Interviewer: How does a binder grip a surface where greasy side chains such as Ile34 and Leu80 lie among charged ones such as Glu30, Arg31 and Asp35? Those residues belong to our target, a nonstructural protein from an unclassified Microviridae virus.

The target sequence, possibly a single domain, is MAIQQIYALRDIKVDAFNKPVLLQNRAVLERALIDAIHDEGNTISIHPEDFQAFHLGEYDESTGKITAKPAEHLFNLSDLGE

The starting minibinder is ETPVAFLKKIMDKFKKEMSKYEKEEQKEAAKKVEEELLEEAEKFFDKYAEESDDKEEVKEIAEAVVRYVRHFVKKWLKRNQ

The two are predicted to dock like this:
């Protein structure tokens, strides 16, 4: 309802996190990435081995409060590659 | 087990199973193995849905997995033929 999860992909080549996204849960993140891997013209489909998915914290939509945590590795996008 | 973990597992299974076939046999074998793996996915997501608060979310994920499997097999055959 009011809590969103904060996810970001880490680009291994740049050693930096991409712009985070707010999503309801991990399942929504996984669906988005499963679909995106087939989308030609994005870097995750071209170089999935360069990206890792992380959970960074939560965002409370009712208060605007961000609760951050140490970045938690979820899976590698190479798991969705060939 | 999450959808990504499951998907990785069944695609690894696909690649392992296809290694048993000669190139001339791979097109027919891939179609059969793809069907078997999609049946496994149906069972996985039926169980996944039982444990989920949001059945529509599970349906959308299952459809994404089916699209992935079909795309993967098509691309694999094109690359190995």
């Amino acid at each position: 309802m009011a809590i969103q999860q904060i996810y970001a992909l880490r680009d291994i080549k740049v050693d930096a996190f991409n712009k985070p996204v707010l999503l309801q849960n991990r399942a929504v993140l996984e669906r988005a990435l499963i679909d995106a891997i087939h989308d030609e013209g994005n870097t995750i489909s071209i170089h999935p081995e360069d990206f890792q998915a992380f959970h960074l914290g939560e965002y409370d939509e009712s208060t605007g409060k961000i609760t951050a945590k140490p970045a938690e590795h979820l899976f590698n996008l190479s798991d969705l590659g060939e | 087990e999450t959808p990504v973990a499951f998907l990785k597992k069944i695609m690894d299974k696909f690649k392992k199973e296809m290694s048993k076939y000669e190139k001339e046999e791979q097109k027919e074998a891939a179609k059969k193995v793809e069907e078997e793996l999609l049946e496994e996915a149906e069972k996985f997501f039926d169980k996944y849905a039982e444990e989920s608060d949001d059945k529509e979310e599970v349906k959308e994920i299952a459809e994404a997995v089916v699209r992935y499997v079909r795309h993967f097999v098509k691309k694999w055959l094109k690359r190995n033929q």

Designer: It has to cover the nonpolar patch while giving the polar groups partners. Every structure and binding outcome here is computed, with nothing measured.

Interviewer: The first candidate carries the binder mutations Val4Leu and Tyr68Asn. What do the original residues touch?

Designer: Val4, in helix 1, sits against target Glu30, Ile34, Phe75 and Leu80. Tyr68, in helix 3, covers target Ile34, Ile37, His38 and Leu80. Predicted binding is greatly reduced, with no reliable placement. Leucine may crowd its site, while asparagine offers little nonpolar surface.

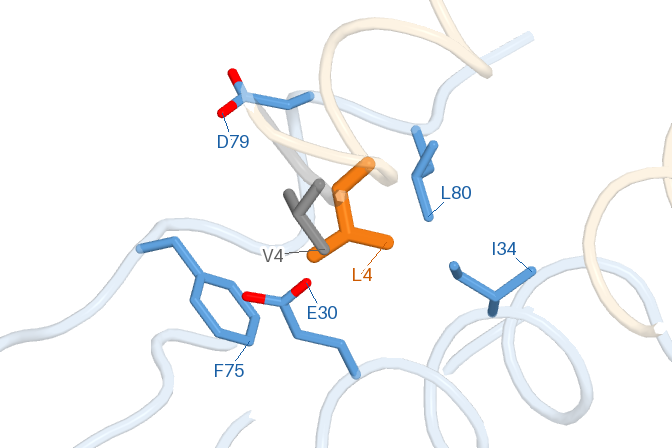
Val4Leu near target Glu30, Ile34, Phe75 and Leu80, with old side chains gray, new ones orange and target residues blue. Here and below, any dashes link polar atoms that lie close in one sampled model; a bond that most other predictions lack is treated as absent in the text.

Interviewer: What about Thr2Ser with Arg79Asn?

Designer: Thr2 hydrogen-bonds to target Glu30, and Arg79 forms a salt bridge with target Glu82. The pair is predicted to be very harmful. The complex becomes too uncertain to show why, though both polar anchors may suffer.

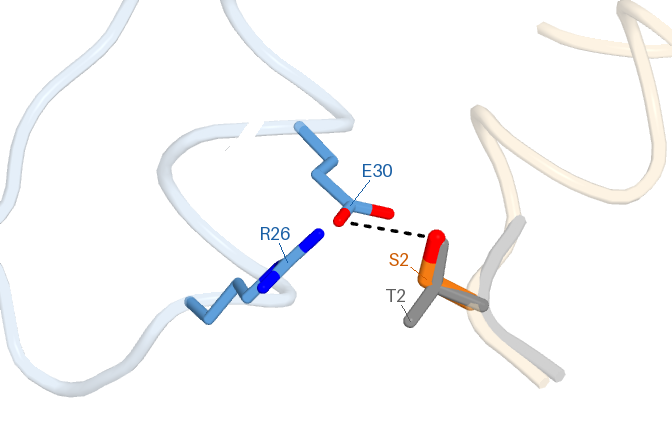
Thr2Ser beside target Arg26 and Glu30.

Interviewer: And Lys15Arg with Arg79Gln?

Designer: Lys15 has no steady partner, while Arg79 has that salt bridge. The predicted effect is negative. Arg15 reaches the backbone of target Gly81 and Glu82, but neutral Gln79 only hydrogen-bonds to Glu82, so the lost charge may matter.

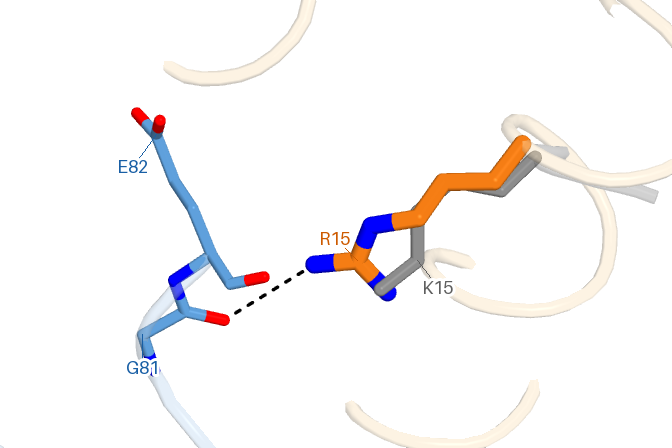
Lys15Arg near target Gly81 and Glu82.

Interviewer: Suppose Tyr68Asn comes with His71Leu.

Designer: Tyr68 spans the nonpolar patch, and His71 hydrogen-bonds to target His38. Predicted affinity is lower. Asn68 keeps polar links to target His38 and Leu80 but leaves Ile34 and Ile37, and Leu71 cannot hydrogen-bond through its side chain. Exposing the patch is a likely cost.

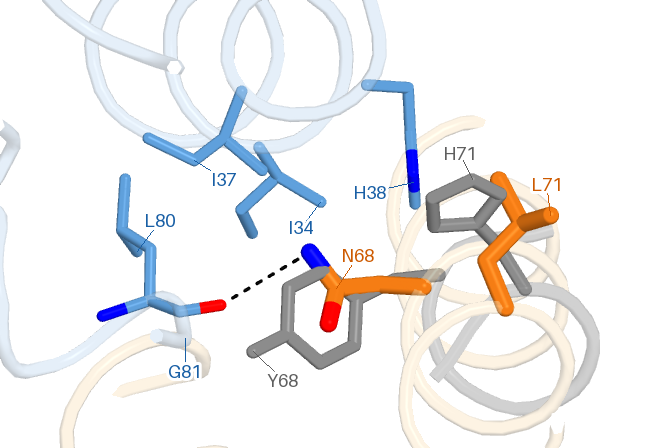
Tyr68Asn and His71Leu around target Ile34, Ile37, His38 and Leu80.

Interviewer: How do Met11Lys and Glu57Leu fare?

Designer: Met11 makes no lasting contact; Glu57 hydrogen-bonds to target Asn25 and touches Val28. Predicted binding is improved, making this the best design so far. Lys11 donates hydrogen bonds to the backbone of target Asp79 and Gly81, and Leu57 lies against target Val28 and Arg31, whose stalk is nonpolar. Either could explain the gain.

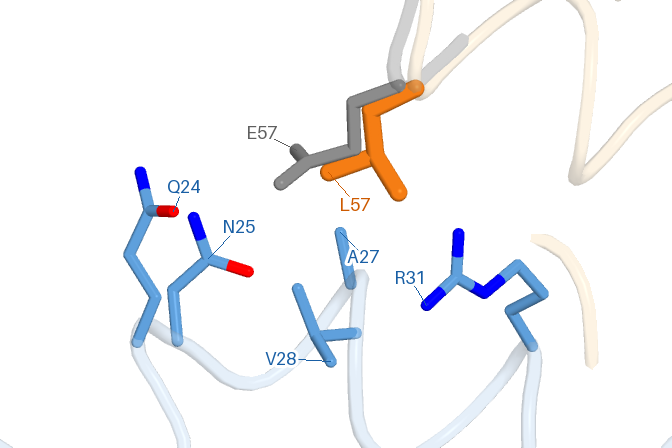
Glu57Leu among target Asn25, Ala27, Val28 and Arg31.

Interviewer: On that new background, what do Leu7Met and Tyr68Phe do?

Designer: Leu7 contacts target Ile34, and Tyr68 now hydrogen-bonds to the backbone of target Gly81 as well as Leu80. The candidate scores far below the best design so far and has no dependable pose. Losing the hydroxyl and adding flexible methionine may both loosen the fit.

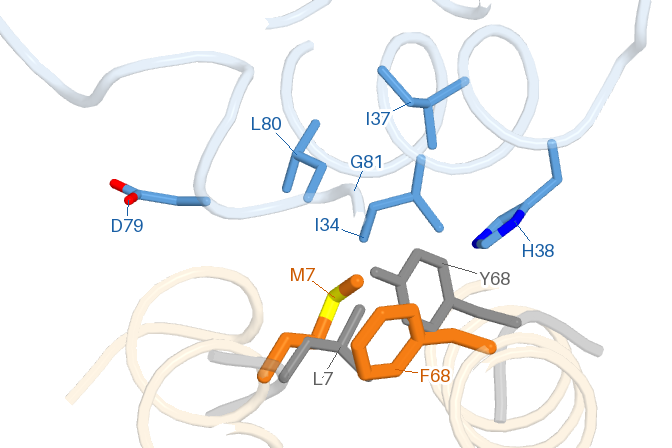
Tyr68Phe and Leu7Met near target Ile34, Leu80 and Gly81.

Interviewer: What of Lys15Tyr with His71Gln?

Designer: Here Lys15 bonds to the backbone of target Glu82, and His71 rests on target His38. Predicted binding is about unchanged, so neither is kept. The replacements make the same contacts, suggesting some tolerance at both positions.

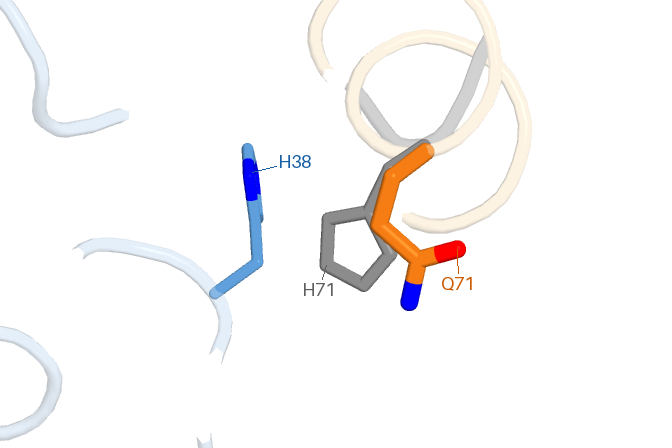
His71Gln beside target His38.

Interviewer: Take Pro3Asn with Lys11Arg.

Designer: Pro3 grazes target Glu30 and Ile34; Lys11 holds the backbone of target Asp79 and Gly81. Together they are predicted to be harmful. Arg11 preserves those bonds, but Asn3 engages Glu30 while binder Thr2 and Val4 lose their hydrogen bonds to it. The start of helix 1 probably shifts.

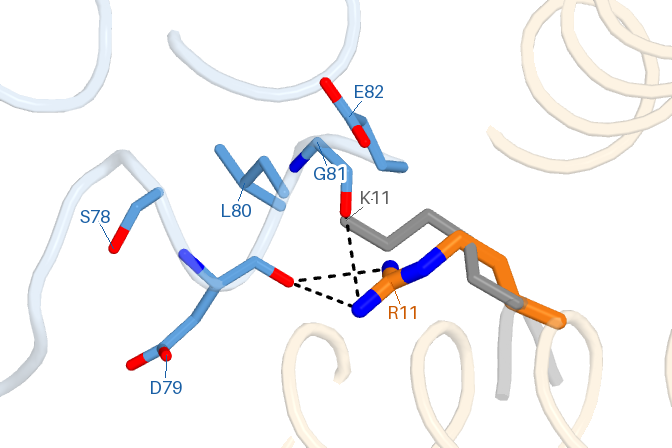
Lys11Arg near target Asp79 and Gly81.

Interviewer: What happens with Ile61Thr and Ala64Ser?

Designer: Ile61 touches target Ala27 and Arg31, and Ala64 only brushes target Ile34 and Asp35. The predicted effect is positive, and both join the best design so far. Ser64 hydrogen-bonds to Asp35, Thr61 stays on Arg31, and binder Leu57 picks up Ala27. A small hydroxyl plausibly suits the carboxylate, though the mutations share the credit.

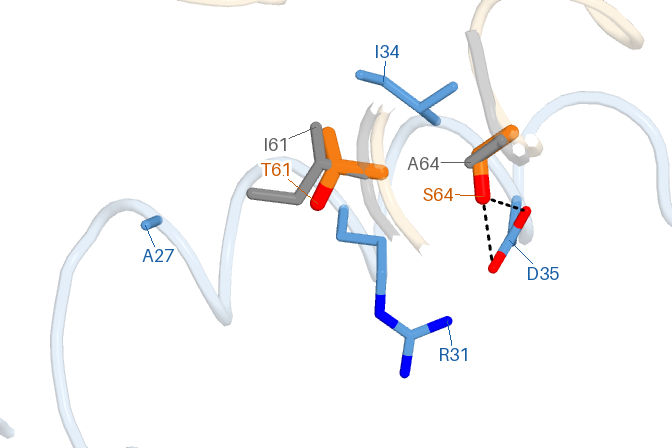
Ala64Ser and Ile61Thr facing target Ala27, Arg31, Ile34 and Asp35.

Interviewer: Then Leu57Glu with Thr61Leu?

Designer: Leu57 covers target Ala27, Val28 and Arg31, and Thr61 also meets Arg31. Predicted affinity is lower. Leu61 keeps its contact, but Glu57 trades its packing for a hydrogen bond to target Asn25, apparently a poor exchange.

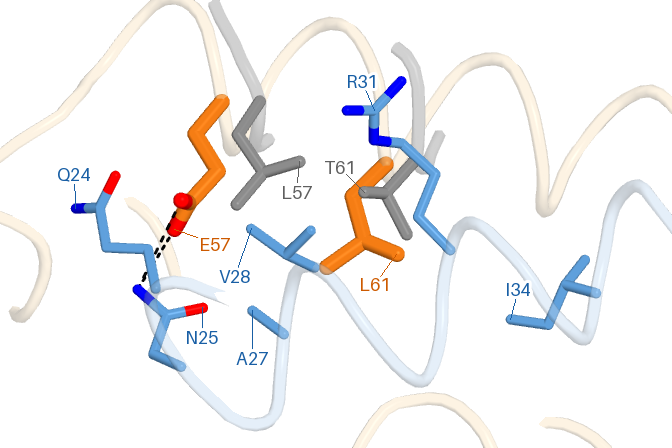
Leu57Glu and Thr61Leu near target Asn25, Ala27, Val28 and Arg31.

Interviewer: And Pro3Leu with Lys8Arg?

Designer: Pro3 hardly meets the target, while Lys8 pairs with target Asp79. The predicted effect is strongly negative. Arg8 retains the salt bridge and Leu3 presses on target Glu30 and Ile34, yet binder Thr2 and Val4 again lose their bonds to Glu30. Proline may set the shape those bonds need.

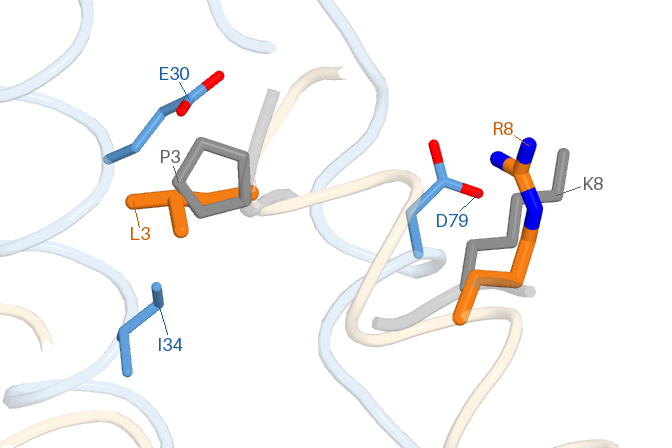
Pro3Leu and Lys8Arg by target Glu30, Ile34 and Asp79.

Interviewer: How about Val4Ser with Glu60Tyr?

Designer: Val4 fills the spot by target Ile34, Phe75 and Leu80; Glu60 forms a salt bridge with target Arg31. Predicted binding is sharply reduced, and no convincing complex emerges. Serine probably suits that greasy spot poorly, though bulky tyrosine may contribute.

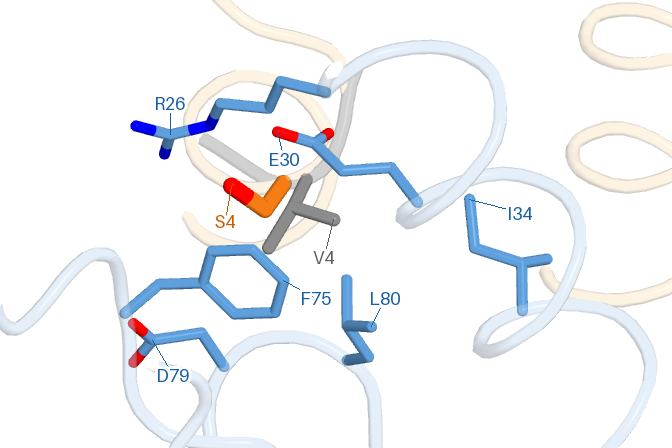
Val4Ser near target Glu30, Ile34, Phe75 and Leu80.

Interviewer: What about Glu22Pro and Glu34Leu?

Designer: These binder residues, in a loop and helix 2, have no steady target contact. The pair is predicted to be harmless but is not adopted. The replacements also stay clear of the target, which likely explains the indifference.

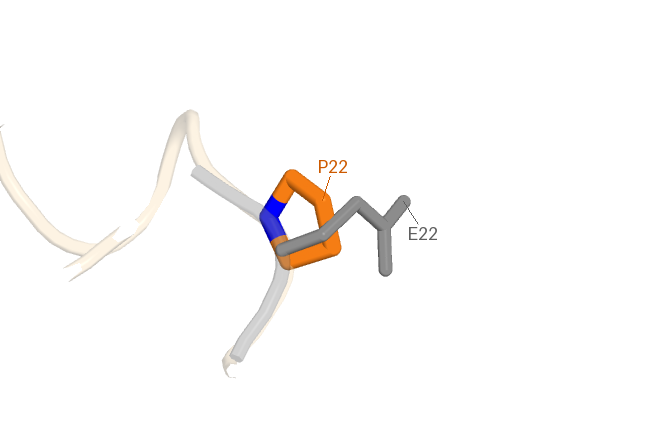
Glu22Pro, with no target residue close enough to draw.

Interviewer: And Leu57Val with Glu60Arg?

Designer: Both originals contact target Arg31, with Leu57 also covering Ala27 and Val28. This scores below the best design so far. Shorter Val57 no longer reaches Arg31, and Arg60 puts a positive charge beside it, so lost packing and repulsion are both plausible.

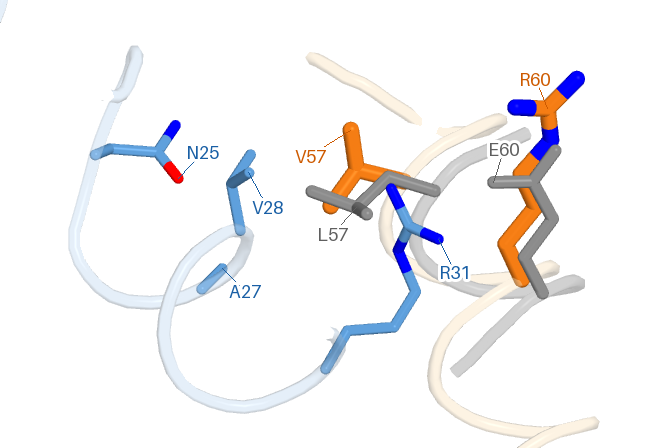
Leu57Val and Glu60Arg near target Ala27, Val28 and Arg31.

Interviewer: What does Glu60Asp do alongside Arg70Lys?

Designer: Glu60 pairs with target Arg31, while Arg70 lacks a regular partner. Predicted binding is essentially unchanged. Asp60 scarcely reaches Arg31 and Lys70 stays free, so that salt bridge seems dispensable.

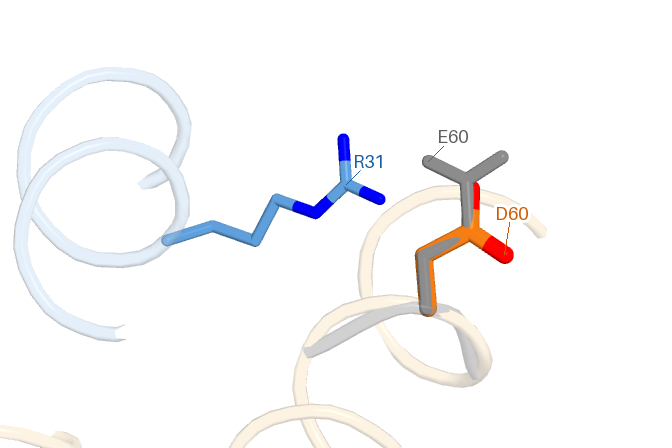
Glu60Asp beside target Arg31.

Interviewer: And Glu60Asp alongside Gln26Arg?

Designer: Glu60 again starts in its salt bridge, and binder Gln26 has no steady contact. The predicted effect is neutral. The new arginine finds no partner, and Asp60 touches target Arg31 without bridging, so a shorter acid appears acceptable. Neither aspartate candidate is carried forward.

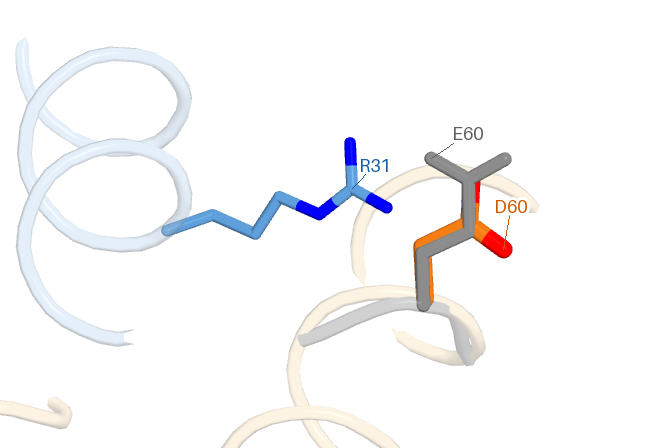
Glu60Asp with target Arg31.

Interviewer: How do Leu57Ser and Tyr68Phe compare?

Designer: Leu57 lies over target Ala27, Val28 and Arg31; Tyr68 covers the nonpolar patch and bonds to the backbone of target Leu80 and Gly81. Predicted affinity is lower. Ser57 hydrogen-bonds to Arg31 but gives up the packing, while Phe68 keeps its packing without the backbone bonds. Either loss could be responsible.

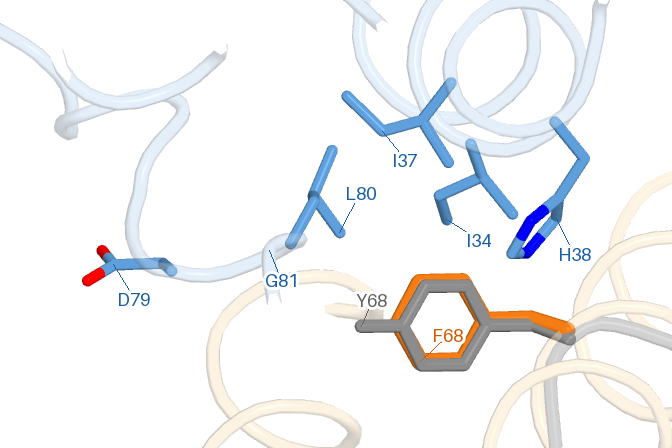
Tyr68Phe among target Ile34, Ile37, His38, Leu80 and Gly81.

Interviewer: Which design comes out best overall?

Designer: The one with Met11Lys, Glu57Leu, Ile61Thr and Ala64Ser. It has a confidently modelled interface and scores far above the start in predicted binding.

Its sequence is ETPVAFLKKIKDKFKKEMSKYEKEEQKEAAKKVEEELLEEAEKFFDKYAEESDDKELVKETAESVVRYVRHFVKKWLKRNQ

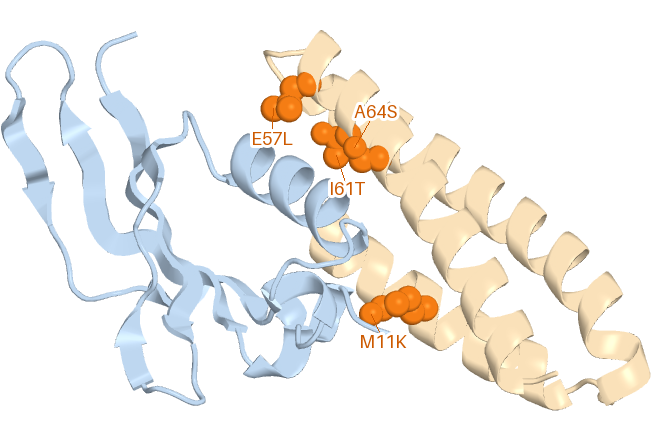
The final complex, with the target pale blue, the binder pale orange and the changed side chains as orange spheres.

Interviewer: So what does this target want?

Designer: Mutations come in pairs, so individual roles are inferred. The predictions favor compact Val4, Leu7 and Tyr68 over the target's nonpolar patch around Ile34, with tyrosine's hydroxyl available to the target backbone. They favor leucine at binder position 57, across target Ala27, Val28 and Arg31, with Thr61 nearby.

Around that packing, they favor Thr2 and Pro3 by target Glu30, Ser64 and Arg67 facing target Asp35, and positive side chains at binder positions 8, 11 and 79 along the target's acidic tail. Either acid serves at position 60. They disfavor a positive charge beside target Arg31, disturbing the start of helix 1, and trading nonpolar cover for small polar side chains.